Q: The target is a DUF3846 domain-containing protein from Bifidobacterium, possibly just one domain of it: MKAYVYDATTQQAHVEEFEPEGALRMLQTAVGGCVECCTPDMLRVRNIDMWVNEECLLLDDAPFAFTVLVNNHPVPVFGNAVFTRVDEQGDTVGLTDGDLAVLEHMLA

The starting minibinder is: QNPEIDILFMKIKLAHDKIKRKIETGTNLDLAERLIPVMARFIRELKELMKEYGTEEDERTVKEFEAEGIMNEDFN

Co-folded model of the target and the binder:
């Protein structure tokens, strides 16, 4: 399965491969802690979730990543962000190639 | 012109909205309690930077935050 990881320090992204049973560990490792879901409006219609460190503001040096619209309000992201697809059961699944193309365009 | 001031405005707004949402929904209240002193620290850092580097535009942003209750460190 494929996730898309945005590195806020380098301002660059990469594809991360993961197994379904290792999804939570992959998310936590990529953000550096416990995760929360913060889904941009433009990704919600595609069933793409965005995961961030829920404690990012408690970290002294979390770099600014980007700003997105959530419920039509600008929301800044600090620290790394990870993108995955969600299925009809609410389970985390891998991104499609179409999803990756959208994310690469959105984050360019 | 000071990018640290812009970053602090973003951090204060984000902390405020996270705390408010968690209180209103009753979710993750432990994290909300931990964020309150962090937001207060960001506000103090902003006020210090404003003394040397604050522009008229930055002062307008502070007034807007005050009007919206964002600069309220106590979350009454």
């Amino acid at each position: 399965m494929k996730a898309y990881v945005y590195d806020a320090t380098t301002q660059q992204a990469h594809v991360e491969e993961f197994e379904p049973e290792g999804a939570l560990r992959m998310l936590q490792t990529a953000v550096g802690g416990c995760v929360e879901c913060c889904t941009p409006d433009m990704l919600r219609v595609r069933n793409i979730d965005m995961w961030v460190n829920e404690e990012c503001l408690l970290l002294d040096d979390a770099p600014f990543a980007f700003t997105v619209l959530v419920n039509n309000h600008p929301v800044p992201v600090f620290g790394n962000a990870v993108f995955t697809r969600v299925d009809e059961q609410g389970d985390t699944v891998g991104l499609t190639d179409g999803d990756l193309a959208v994310l690469e365009h959105m984050l360019a | 012109q000071n990018p640290e001031i812009d970053i602090l405005f973003m951090k204060i707004k984000l902390a405020h909205d996270k705390i408010k949402r968690k209180i209103e929904t009753g979710t993750n209240l432990d994290l909300a309690e931990r964020l309150i002193p962090v937001m207060a620290r960001f506000i103090r850092e902003l006020k210090e930077l404003m003394k040397e580097y604050g522009t008229e535009e930055d002062e307008r942003t502070v007034k807007e935050f005050e009007a919206e209750g964002i600069m309220n460190e106590d979350f009454n």

A: All structures and effects on binding here are computed judgments of a modelled interface, not measurements.

Q: The first mutant carries K18P, K22R, V38A and F42L. The binder's Lys18 forms a salt bridge with target Glu36, which Lys22 grazes. Its Val38 brushes target Leu57 and Leu58, and Phe42 rests on Leu57. What happens?

A: A large predicted loss, with no reliable bound structure. Proline removes the bridging charge and probably disrupts helix 1, though the four mutations cannot be separated. The starting sequence remains the working design.

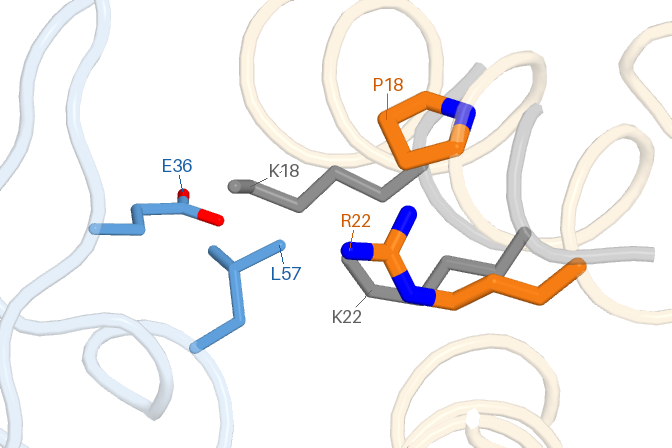
K18P and K22R overlaid on the earlier pose near target Glu36 and Leu57, with old side chains gray, new ones orange and target residues blue. Each close-up shows one of several predicted models, with close polar atoms joined by dashes; only those that persist from model to model count as bonds in the text.

Q: What about L14Y, K22A, L31F and F42I? The binder's Leu14, in helix 1, sits against target Leu57, Pro76 and Phe78, and Leu31, in helix 2, against Glu54 and Leu58.

A: This is expected to be a weaker binder and is dropped. Tyr14 loses target Pro76, Phe31 trades Glu54 for Glu55, and Ala22 and Ile42 make no lasting contact. A new hydrogen bond from binder Lys11 to the target's Ala62 backbone apparently cannot offset the poorer packing.

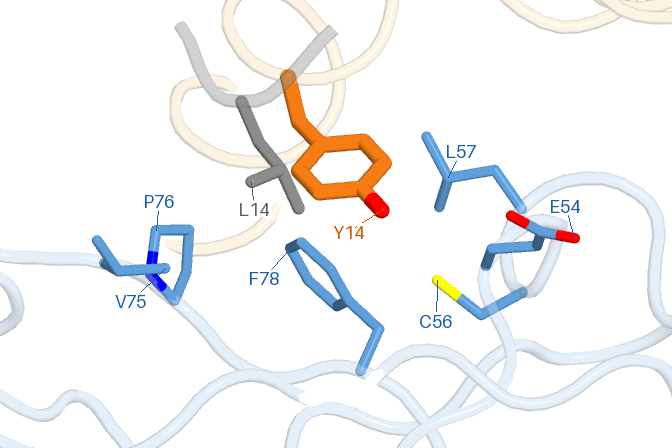
L14Y beside target Leu57, Pro76 and Phe78.

Q: And L14R with L31A, replacing those same two packing leucines?

A: The mutant is far less likely to bind, by the model, and has no dependable pose. Arginine probably brings charge into a nonpolar patch, while alanine offers little to pack with.

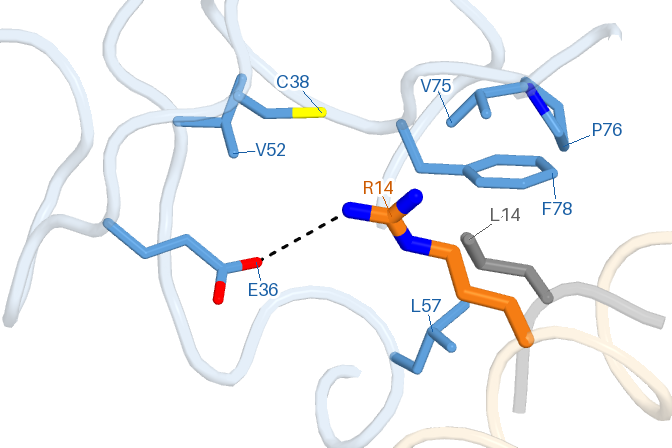
L14R among target Glu36, Leu57, Pro76 and Phe78.

Q: How do K11Q and L14F fare? The binder's Lys11 lies along target Leu57 and Phe78, both shared with Leu14.

A: The predicted loss is large, and the binder cannot be placed with confidence. Lysine's long carbon chain may cover those residues better than glutamine does, or the phenylalanine ring may fit poorly.

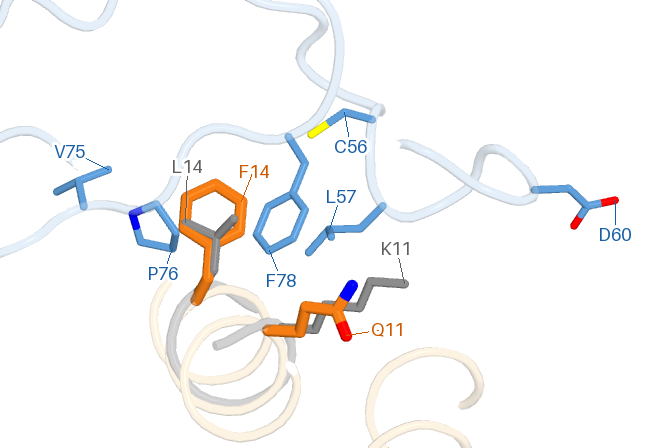
L14F and K11Q near target Leu57, Pro76 and Phe78.

Q: What of R21F and K47R? Neither binder residue, in helices 1 and 2 respectively, steadily touches the target.

A: The prediction is essentially unchanged. The replacements also stay off the target, which probably explains it, and neither is kept.

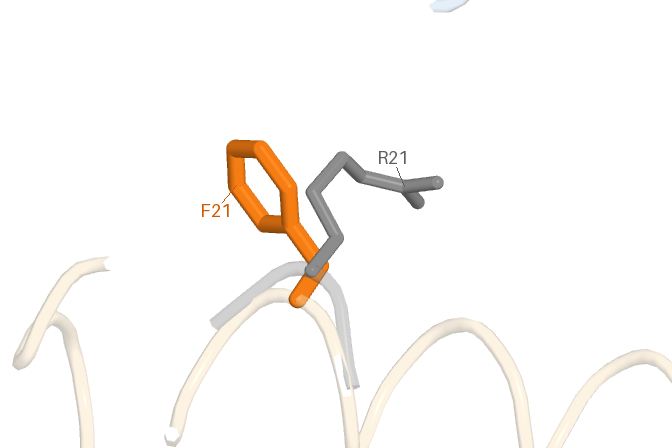
R21F, with no target residue close enough to show.

Q: Now K11I, N28Y, L31A and R34F. Besides the packing by Lys11 and Leu31, the binder's loop residue Asn28 hydrogen-bonds to target Glu54, and Arg34 in helix 2 pairs with Glu55 while leaning on Leu58.

A: Expect a much weaker binder, with no trustworthy pose. Phenylalanine cannot form a salt bridge, and tyrosine may be too long for asparagine's hydrogen bond, but no single cause is isolated.

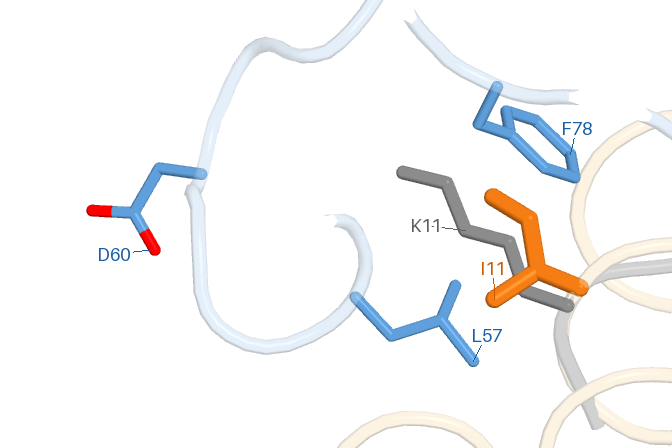
K11I overlaid on the earlier pose near target Leu57, Asp60 and Phe78.

Q: What comes of L14F, A15F, R34I and F42L? The binder's Ala15 just grazes target Leu57, where Leu14 and Phe42 pack, and Arg34 supplies the bridge to Glu55.

A: A large predicted loss, leaving the complex uncertain. Adjacent rings may crowd target Leu57, and isoleucine has no charge to offer Glu55.

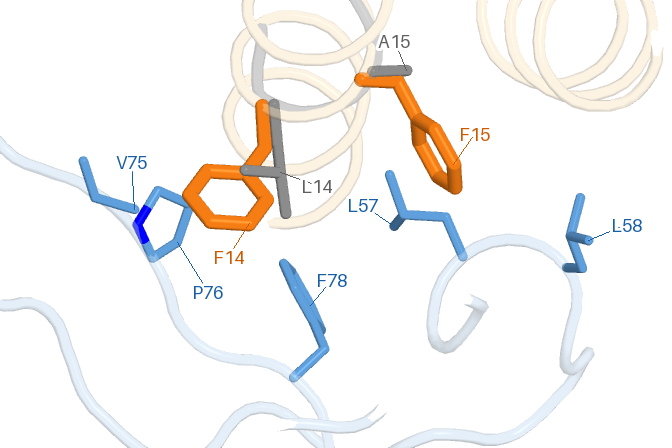
L14F and A15F overlaid on the earlier pose near target Leu57, Pro76 and Phe78.

Q: How about I23L and V38A? The binder's Ile23, in helix 1, has no steady target contact, and Val38, in helix 2, skims target Leu57 and Leu58.

A: This one is more likely to bind, by the model, and becomes the working design. Leu23 stays off the target and Ala38 only grazes target Leu58. Binder Leu35 now packs against Leu57, while Leu31 loses Leu58. The smaller, helix-favoring alanine may let helix 2 settle differently, though I23L could contribute too.

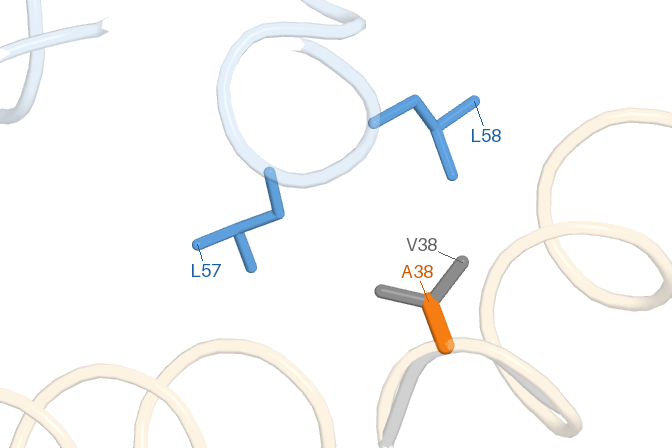
V38A beside target Leu57 and Leu58.

Q: And Q1S, M39N, E59R and T61I? These lie at the binder's N-terminus, in helix 2 and, for the latter two, in helix 3, all without steady target contacts.

A: A predicted gain, so all four join the working design. The new residues make no steady target contacts either, so the interface does not explain the result. An effect on the binder's own fold is possible.

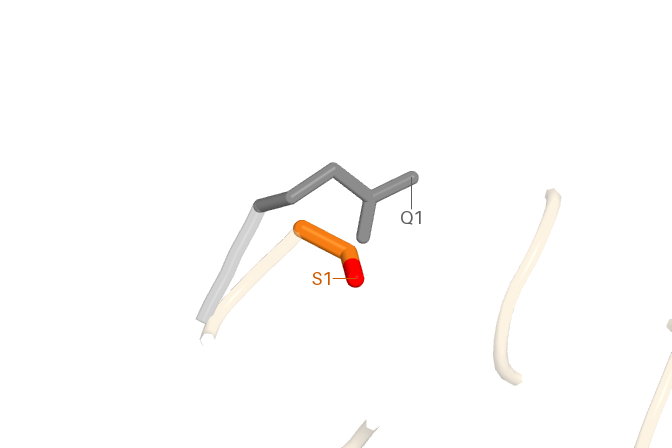
Q1S, with no target residue within drawing distance.

Q: What do M10F, K11E, L31M and A38S do? The binder's Met10, in helix 1, nestles against target Phe64, Pro76 and Phe78. Its Lys11 covers Leu57 and Phe78, Leu31 meets Glu54, and Ala38 brushes Leu57 and Leu58.

A: Binding becomes far less likely in the model, and no convincing pose emerges. A rigid ring may not fit where flexible methionine does, and glutamate puts negative charge beside nonpolar residues.

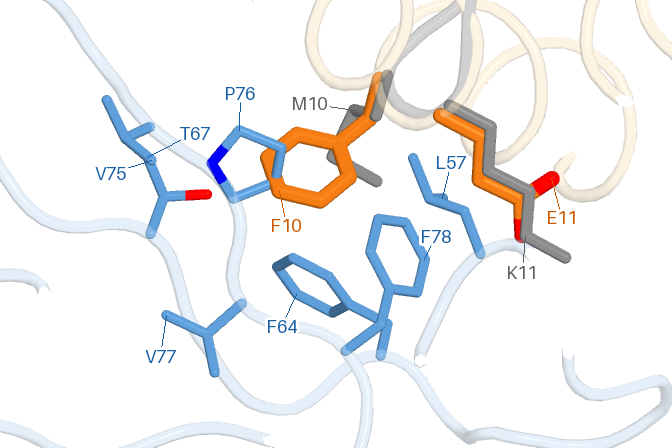
M10F and K11E overlaid on the earlier pose near target Leu57, Phe64, Pro76 and Phe78.

Q: What about L35P and A38K? The binder's Leu35 packs against target Leu57 and Leu58, which Ala38 lightly touches.

A: The result is a large predicted loss without a credible pose. Proline probably distorts helix 2, and lysine may be too long and charged for that spot.

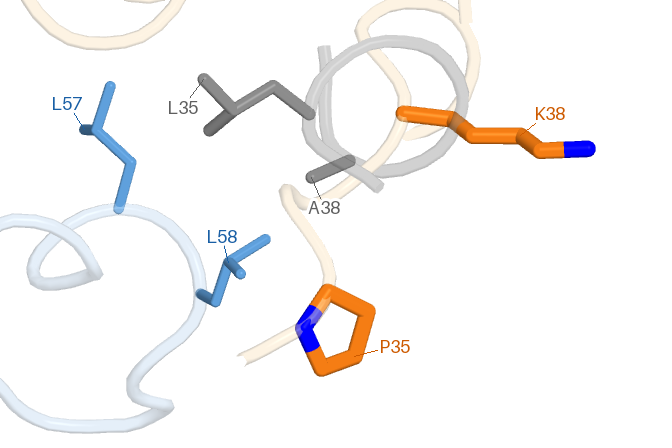
A38K and L35P overlaid on the earlier pose beside target Leu57 and Leu58.

Q: And L35G with F42T, at two helix 2 residues that both press on target Leu57?

A: It is expected to bind much more weakly, and its placement is uncertain. Both mutations remove hydrophobic bulk, and glycine may also loosen the helix.

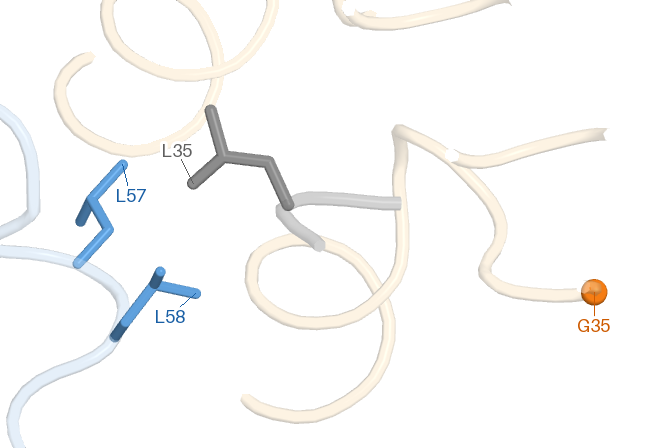
L35G overlaid on the earlier pose beside target Leu57 and Leu58.

Q: How do I7V and K18L turn out? In helix 1, the binder's Ile7 touches target Phe64 and Phe78, and Lys18 pairs with Glu36.

A: The model finds binding much less likely. Val7 keeps only target Phe78, and Leu18 gives up the salt bridge and merely grazes Leu57. Binder Leu31 gains Glu55 and Leu58, but Leu35 loses Leu57. The shorter reach and missing charge probably outweigh the new packing.

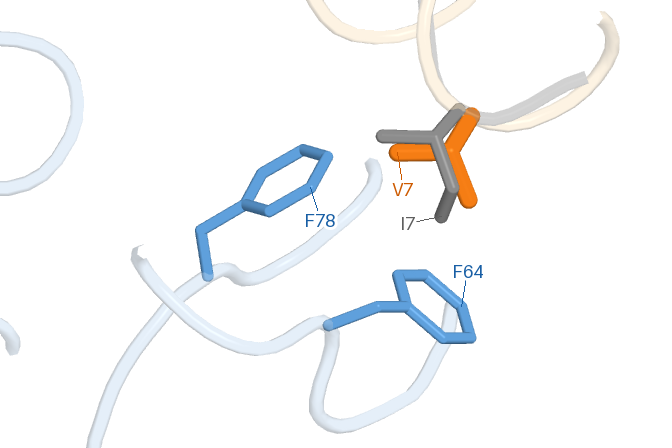
I7V beside target Phe64 and Phe78.

Q: Consider K11E, K22R, L31I and L35K. The binder's Lys11 lies on target Leu57 and Phe78, Lys22 skims Glu36, Leu31 meets Glu54, and Leu35 covers Leu57 and Leu58.

A: A large predicted loss, with no reliable complex. Glu11 and Lys35 plausibly bring charge too close to the target's leucines.

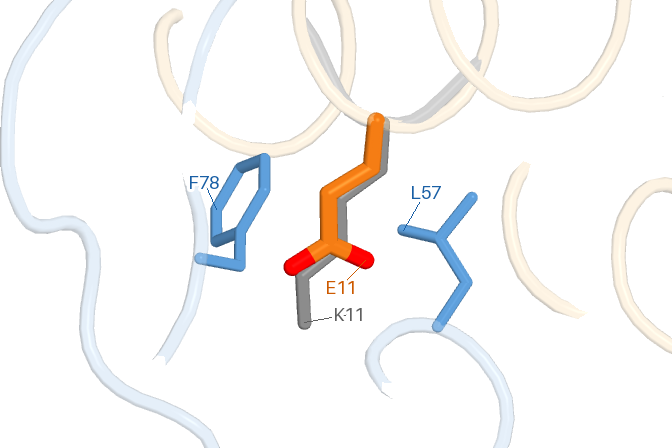
K11E overlaid on the earlier pose near target Leu57 and Phe78.

Q: What about F42L and N72D? The binder's Phe42 rests on target Leu57, while Asn72, in a loop, has no steady target contact.

A: The mutant is expected to be a far weaker binder. Neither Leu42 nor Asp72 holds a target contact, although binder Leu31 regains target Leu58. Leucine seems to lack the ring's reach, as isoleucine did, but N72D may share responsibility.

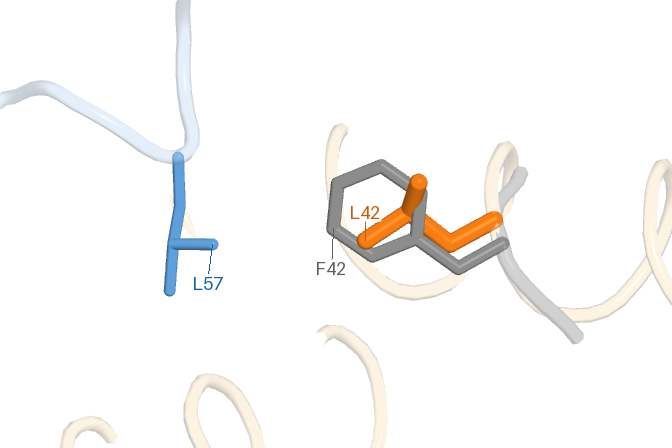
F42L beside target Leu57.

Q: And K11N with A15I? The binder's Lys11 packs along target Leu57 and Phe78, and Ala15 grazes Leu57.

A: The predicted loss is large, and no clear pose remains. Asparagine is probably too short and polar, and isoleucine may crowd target Leu57.

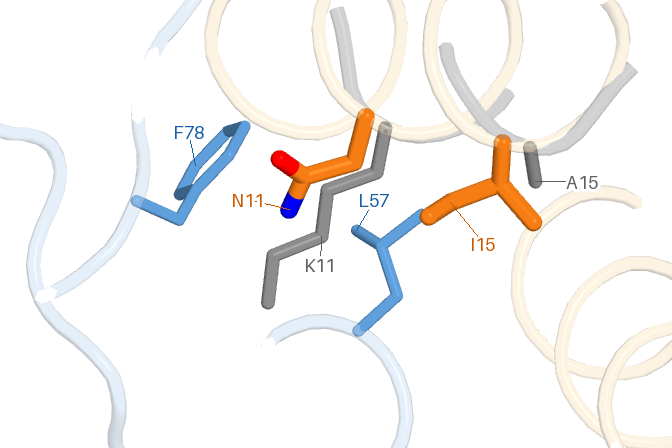
K11N and A15I overlaid on the earlier pose near target Leu57 and Phe78.

Q: Which design comes out best?

A: The working design with Q1S, I23L, V38A, M39N, E59R and T61I. It has a confidently modelled interface and is expected to be a much stronger binder than the start.

Its sequence is: SNPEIDILFMKIKLAHDKIKRKLETGTNLDLAERLIPANARFIRELKELMKEYGTEEDRRIVKEFEAEGIMNEDFN

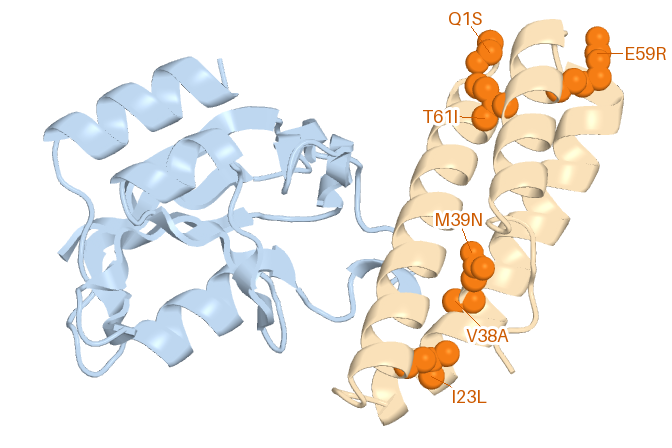
The final complex, with the target pale blue, the binder pale orange and changed side chains as orange spheres.

Q: What does this target want from a binder?

A: The predictions favor close-fitting nonpolar cover. Binder Ile7, Met10, Leu14 and the long stem of Lys11 share target Phe64, Pro76, Phe78 and Leu57. From helix 2, Leu35 covers target Leu57 and Leu58, aromatic Phe42 reaches Leu57, and Leu31 meets Glu54. The target's glutamates take polar partners: binder Lys18 for Glu36, Arg34 for Glu55 and Asn28 for Glu54. Small alanines seem to suit binder positions 15 and 38.

The predictions argue against helical prolines or glycine, new charges against the nonpolar patch, rings or arginine at binder position 14, trimmed packing residues and lost salt bridges. Because mutations always came in groups, these preferences are inferences, and both predicted gains came from binder positions with little or no target contact.